Engineer: The target is an OB domain-containing protein from Methanococcales: MRIPAKKIPINEITSGEFVETEGQWESNYIVTKTSKQVSRVAIYGIIVSKYTNTAKEFCSVTVEDLTGDIRVSGFKGMAKKLETFKKGDVVLVVGRLRKDLKENIYVFPEIVREVEADEFFLNVFENY

The starting minibinder is: MTAAANYKIWLLIQALKRGDIEEALRMLEEIKNDPDIPERFKRVLSELTANFVTKERARRARQ

The predicted pose of the binder on its target:
Amino acid sequence: MRIPAKKIPINEITSGEFVETEGQWESNYIVTKTSKQVSRVAIYGIIVSKYTNTAKEFCSVTVEDLTGDIRVSGFKGMAKKLETFKKGDVVLVVGRLRKDLKENIYVFPEIVREVEADEFFLNVFENY
Amino acid sequence: MTAAANYKIWLLIQALKRGDIEEALRMLEEIKNDPDIPERFKRVLSELTANFVTKERARRARQ
């Protein structure tokens, strides 16, 4: 069964309570301040930094929206995809939530693509 | 954030939607100078406007 991605401001993710299940990583989720459970997210934002560790086949970008920022991190094929983006790119990120070793919530991406200003406006400012 | 600040942001968005680079840049400067607008808003809106302007100018140069 496929869980639809929830379009959500970054601060609603980062201020939520992260919940790990006993299974593998398939059902991690956050409980938002409005009591919504969200496991798969869609984020529109701008890349503000990138970190690459080639030896580990790892890449992480930081994505910022009007409310906050969050890391988007991938390995192997997704790391290579993330490496193609640069600071200033406007992107859509769709993925699942995970927690790193420092207890920070990050996105494990399924889709990362550059978007045009029109798509950003339509999807970010509809709640403005 | 104040109603006046929200109105400035709305005006920027309208300029961007219609491809009005000059008005978008003018509104961005007003937003940057507004003390009631949080720094994150200024930063994100500046980057969005810069990205849009760069792409719009490139599109026009191909015509």

Analyst: All structures and outcomes here are computed predictions, not measurements, and real binding may differ.

Engineer: In the binder's first helix, L16 touches target F121, while K17 has no steady contact. Characterise the binding outcome of L16I/K17F.

Analyst: Greatly improved predicted binding, so this becomes the reference for the next trial. I16 keeps the contact, F17 reaches target D118 and L122, and binder V44 and L45 gain target I46 and F121, respectively. The ring plausibly covers nonpolar surface that lysine leaves open, though neither substitution is tested alone.

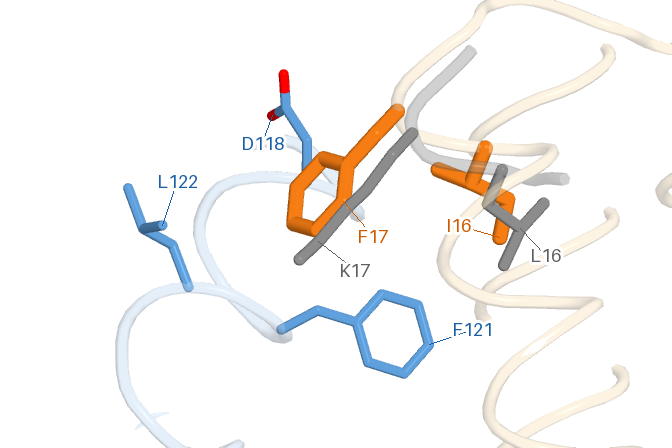
L16I/K17F beside target D118, F121 and L122, with old side chains gray, new ones orange and target residues blue. These views use one predicted model apiece and draw its polar contacts as dashes; only those that persist from model to model count as bonds in the text.

Engineer: Binder F17 now rests on target D118 and L122, and L48, in the binder's third helix, sits among target I46, V90, A117, F120 and F121. Would F17Y/L48M bind less well than the reference?

Analyst: Yes, far less well in the prediction. Y17 loses target L122, and M48 loses target A117 and F121. An added hydroxyl and a more flexible chain may both suit these nonpolar surfaces poorly, but their effects can't be separated.

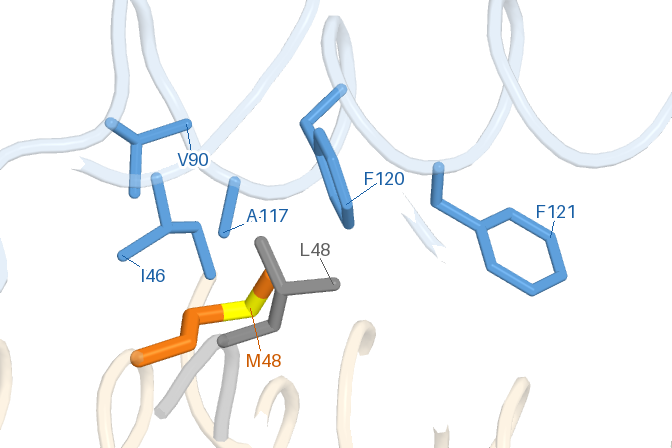
L48M among target I46, V90, A117, F120 and F121.

Engineer: Binder R40 forms salt bridges with target E64 and D69 and lies along L66, T67 and G68. What happens to affinity with R40I?

Analyst: Predicted affinity falls. I40 still touches target L66 and T67, but an uncharged side chain can't pair with the carboxylates, which likely explains the loss.

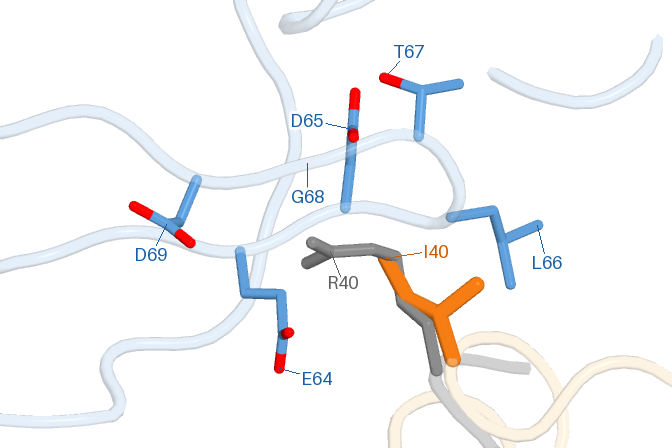
R40I beside the target stretch from E64 to D69.

Engineer: Binder R43 also makes a salt bridge with target E64. Briefly, how does R43Y fare against the reference?

Analyst: It is predicted to fare far worse. Y43 lies against target V48 and E64, but that packing seems a poor substitute for the charge pair.

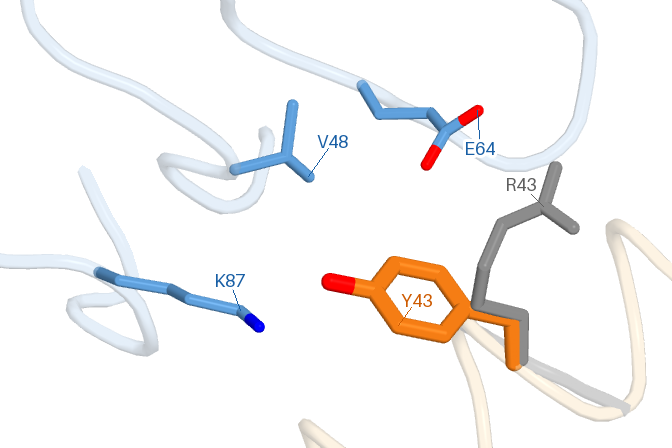
R43Y near target V48, E64 and K87.

Engineer: Binder V44 nestles against target I46, E64, D65 and L66. Characterise the outcome of V44F.

Analyst: Severely impaired predicted binding. The variant has no reliable placement on the target, so its contacts can't be read. A phenyl ring may be too bulky where valine fits.

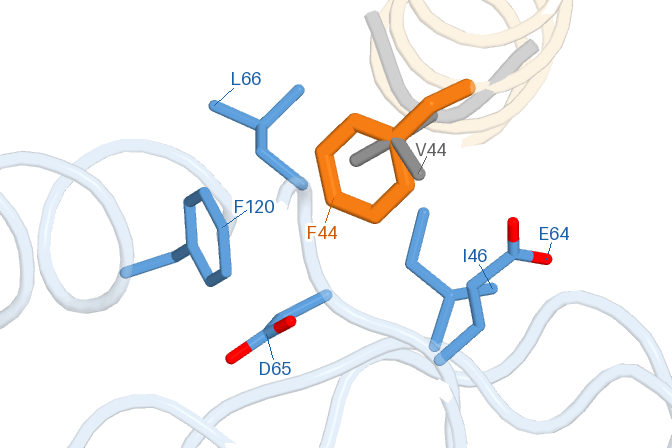
V44F with target I46, E64, D65, L66 and F120.

Engineer: Would L48Q, at the leucine surrounded by target I46, V90, A117, F120 and F121, bind less well than the reference?

Analyst: Yes, it is expected to bind far less well. The binder adopts a different pose, with Q48 against target F125. The original hydrophobic patch probably offers a polar amide little in return for shedding its water.

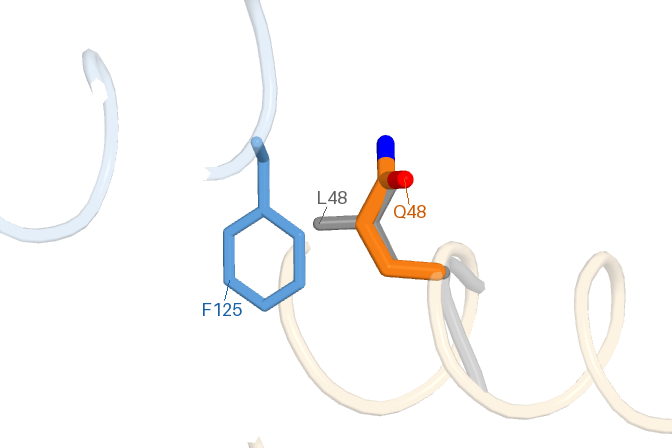
L48Q and target F125, with the reference binder overlaid on the variant's pose.

Engineer: What happens to affinity when F17T replaces the ring that touches target D118 and L122?

Analyst: Modelled affinity falls. T17 makes no lasting contact, and binder V44 loses target I46. Threonine appears too short to reach the target helix. Since the binder keeps I16, this suggests F17 contributes in its own right.

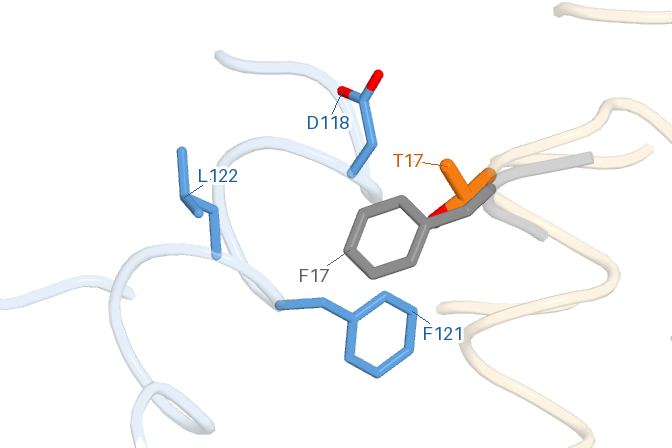
F17T beside target D118, F121 and L122.

Engineer: Binder F52 only grazes target A117. How does F52I fare?

Analyst: Far worse, by prediction. Yet I52 sits against target A117, and binder K55 gains a salt bridge to target E116, although binder V44 loses target I46. The contacts don't explain so large a drop.

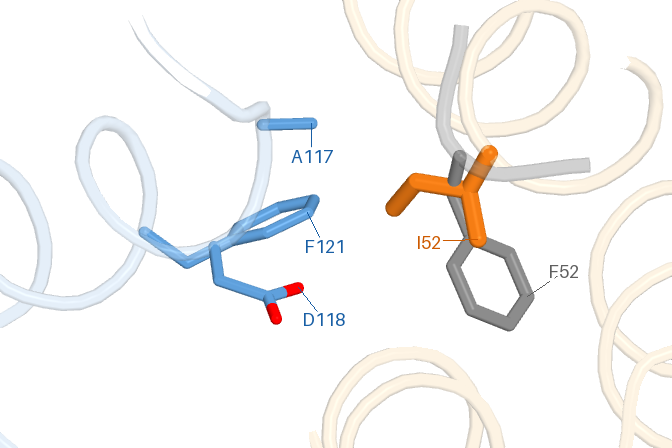
F52I near target A117, D118 and F121.

Engineer: Characterise the outcome of R43S, which puts a small polar residue in place of an arginine paired with target E64.

Analyst: Strongly impaired computed binding. S43 has no steady partner on the target. Tyrosine and serine differ greatly in size, so the missing positive charge is the likely common cause.

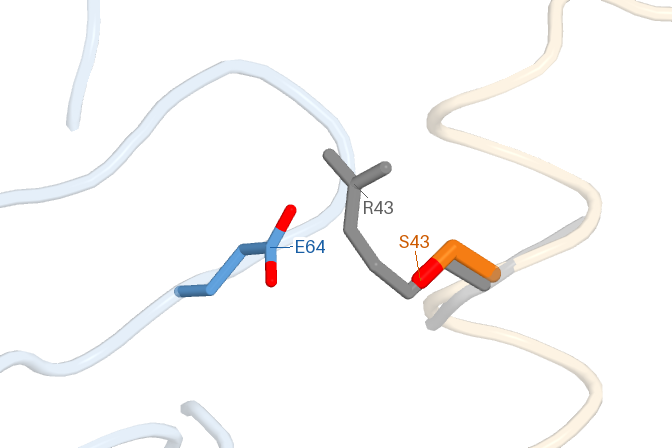
R43S opposite target E64.

Engineer: In the first helix, binder I13 leans on target F121 and F125. Would I13A bind less well than the reference?

Analyst: No, it is predicted to bind far better, and I13A/L16I/K17F becomes the reference. A13 still touches both rings. Binder W10 gains target F125, binder L12 gains target F121, and binder I16 gains target D118. A lone methyl group probably lets the helix settle closer, bringing its neighbours into contact.

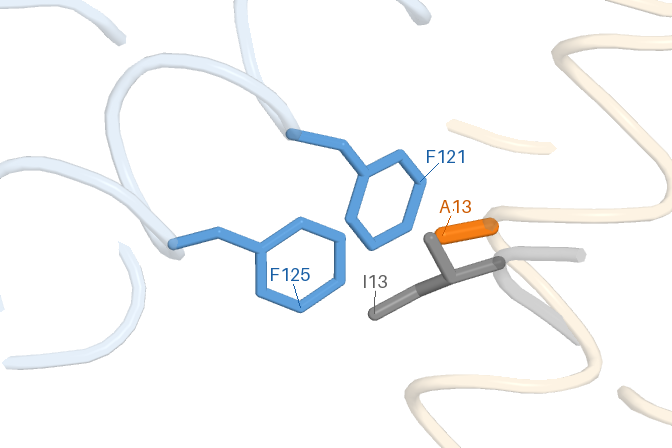
I13A against target F121 and F125.

Engineer: Binder R43 and K55 form salt bridges with target E64 and E114, respectively. What happens to affinity with R43I/K55R?

Analyst: Predicted affinity falls sharply. R55 pairs with target E114 and E116, but I43 has no stable contact, and binder A13 and F17 lose some packing on the target's aromatic rings. Losing R43 is a plausible cause, given the earlier substitutions there, though K55R's own effect is unknown.

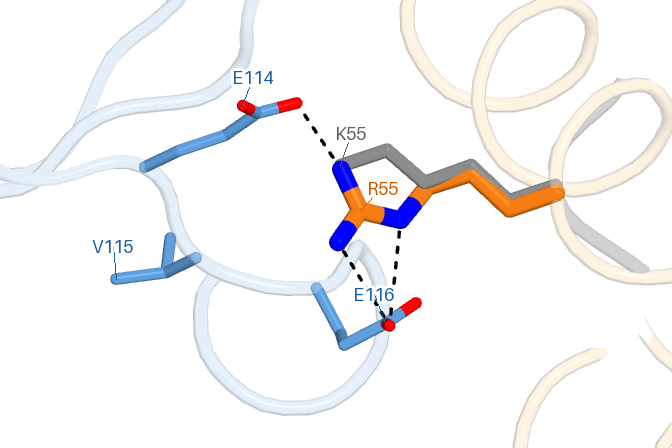
K55R beside target E114, V115 and E116.

Engineer: How does K55M fare, changing only the lysine that pairs with target E114?

Analyst: It fares far worse in the prediction. M55 finds no steady partner, while binder I16 loses target D118 and binder F17 loses target F125. Methionine offers similar length without the charge, which points to the salt bridge as important.

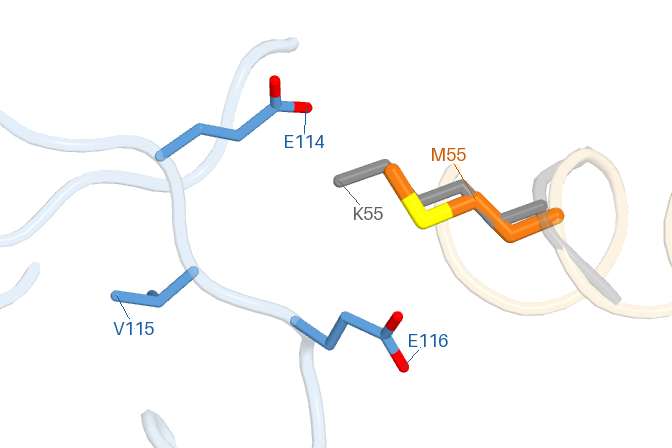
K55M near target E114, V115 and E116.

Engineer: In this reference, binder V44 touches target E64, D65 and L66, and binder K55 pairs with target E114. Characterise the outcome of V44N/K55H.

Analyst: Greatly impaired modelled binding, and no dependable pose emerges. Asparagine puts a polar group at a packing position, and histidine is shorter than lysine and mostly neutral. Either or both could be responsible.

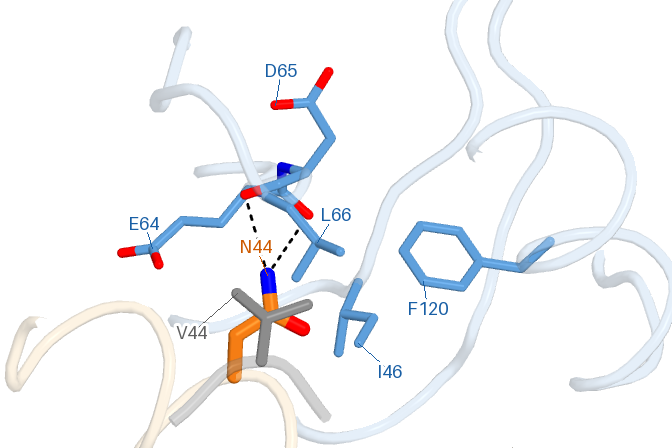
V44N with target I46, E64, D65, L66 and F120.

Engineer: Binder N51 hydrogen-bonds to the backbone of target G88 and touches target V90. Would N51E bind less well than the reference?

Analyst: Yes, far less well by prediction, with the binder's position left uncertain. Glutamate's side chain can't donate a hydrogen bond as asparagine's does, and its charge may be unwelcome near target D89 and E114.

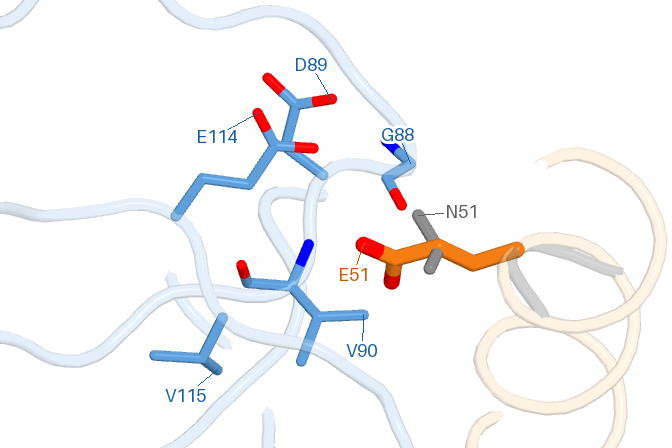
N51E overlaid on the reference pose, near target G88, D89, V90 and E114.

Engineer: What happens to affinity with N51W, at that same contact with target G88 and V90?

Analyst: Expected affinity falls steeply, again without a trustworthy pose. Tryptophan is uncharged but much larger. Both substitutions suggest that this spot favors a compact amide placed to bond with the backbone.

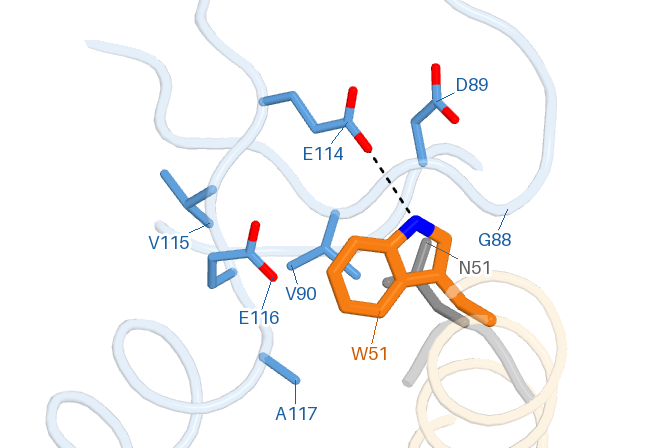
N51W near target G88, D89, V90 and E114.

Engineer: Binder L45 spans target L66 and F121. How does its isomer fare, in L45I?

Analyst: It is predicted to fare far worse. I45 touches the same residues, so the contacts offer no explanation. Branching nearer the backbone might disturb the helix or its fit.

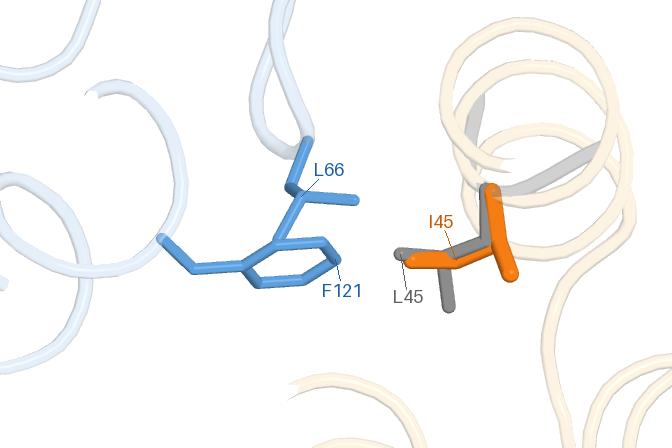
L45I with target L66 and F121.

Engineer: Binder F17 now covers target D118, F121, L122 and F125, and binder V44 meets target E64, D65 and L66. Characterise the outcome of F17I/V44F.

Analyst: Heavily impaired predicted binding. I17 keeps only target L122. F44 adds target I46 and F120, but binder W10, L12 and A13 lose contacts with the target's aromatic rings. Extra bulk at 44 may shift the first helix, which would fit V44F scoring poorly alone, though losing the F17 ring could also contribute.

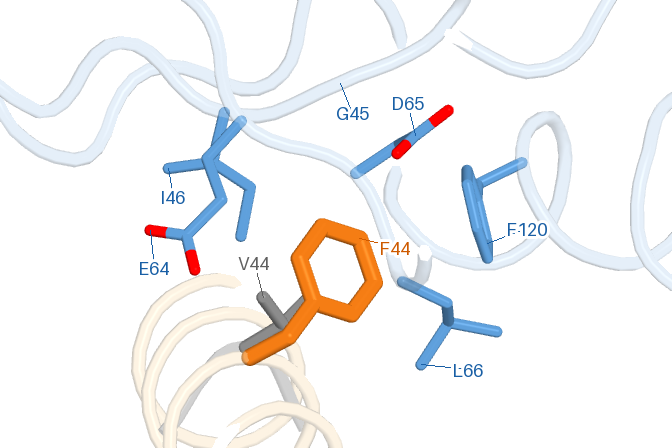
V44F among target I46, E64, D65, L66 and F120.

Engineer: Binder F41 rests on target L66, and binder L48 on target I46, V90, A117, F120 and F121. Would F41S/L48R bind less well than the reference?

Analyst: Yes, it is computed to bind far less well, with no clear docking arrangement. Serine would likely uncover target L66, while arginine would push a charge into a hydrophobic patch. This trial can't apportion the loss.

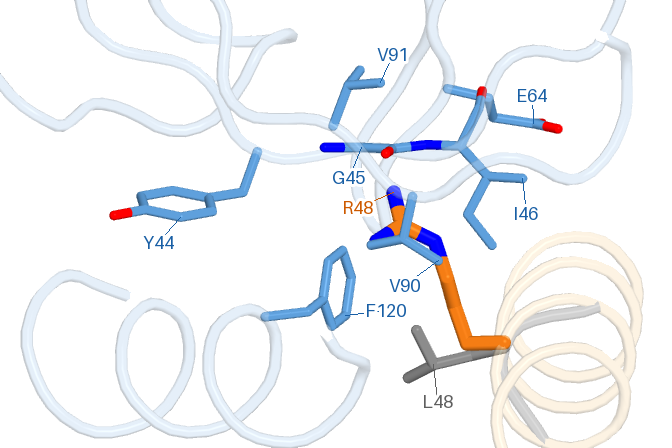
L48R overlaid on the reference pose, near target I46, E64, V90 and F120.

Engineer: Which design ranks highest overall?

Analyst: I13A/L16I/K17F, predicted to bind far better than the start: MTAAANYKIWLLAQAIFRGDIEEALRMLEEIKNDPDIPERFKRVLSELTANFVTKERARRARQ

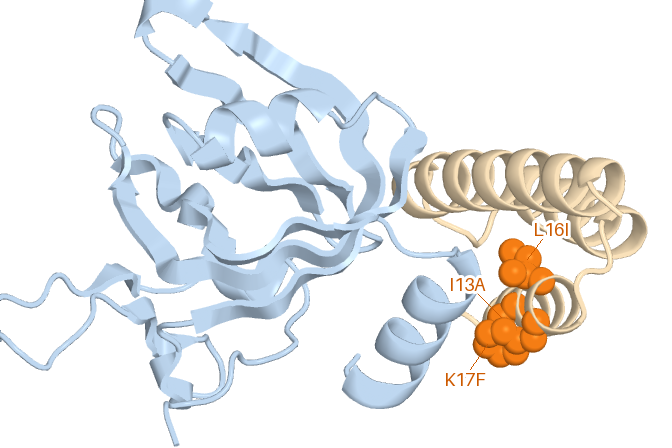
The whole complex, with the target pale blue, the binder pale orange and the side chains of binder A13, I16 and F17 as orange spheres.

Engineer: What does this target want from a binder?

Analyst: The predictions favor a closely fitted hydrophobic center flanked by positive charges. On the binder's first helix, that means a small alanine at 13 and phenylalanine at 17, which join W10, L12 and I16 in covering the target helix around F121 and F125. On the binder's third helix, they favor compact valine at 44 and leucines at 45 and 48, together covering target I46, L66, V90, F120 and F121.

Around that center, they favor binder R40 and R43 facing target E64, with R40 also reaching target D69, binder K55 facing target E114, and binder N51 bonding to the backbone of target G88. They argue against removing those charges, adding bulk at binder positions 44 or 51, placing an acid at 51, or making 48 polar. Even the mild-looking swaps of binder L45 or F52 for isoleucine carry a large predicted cost.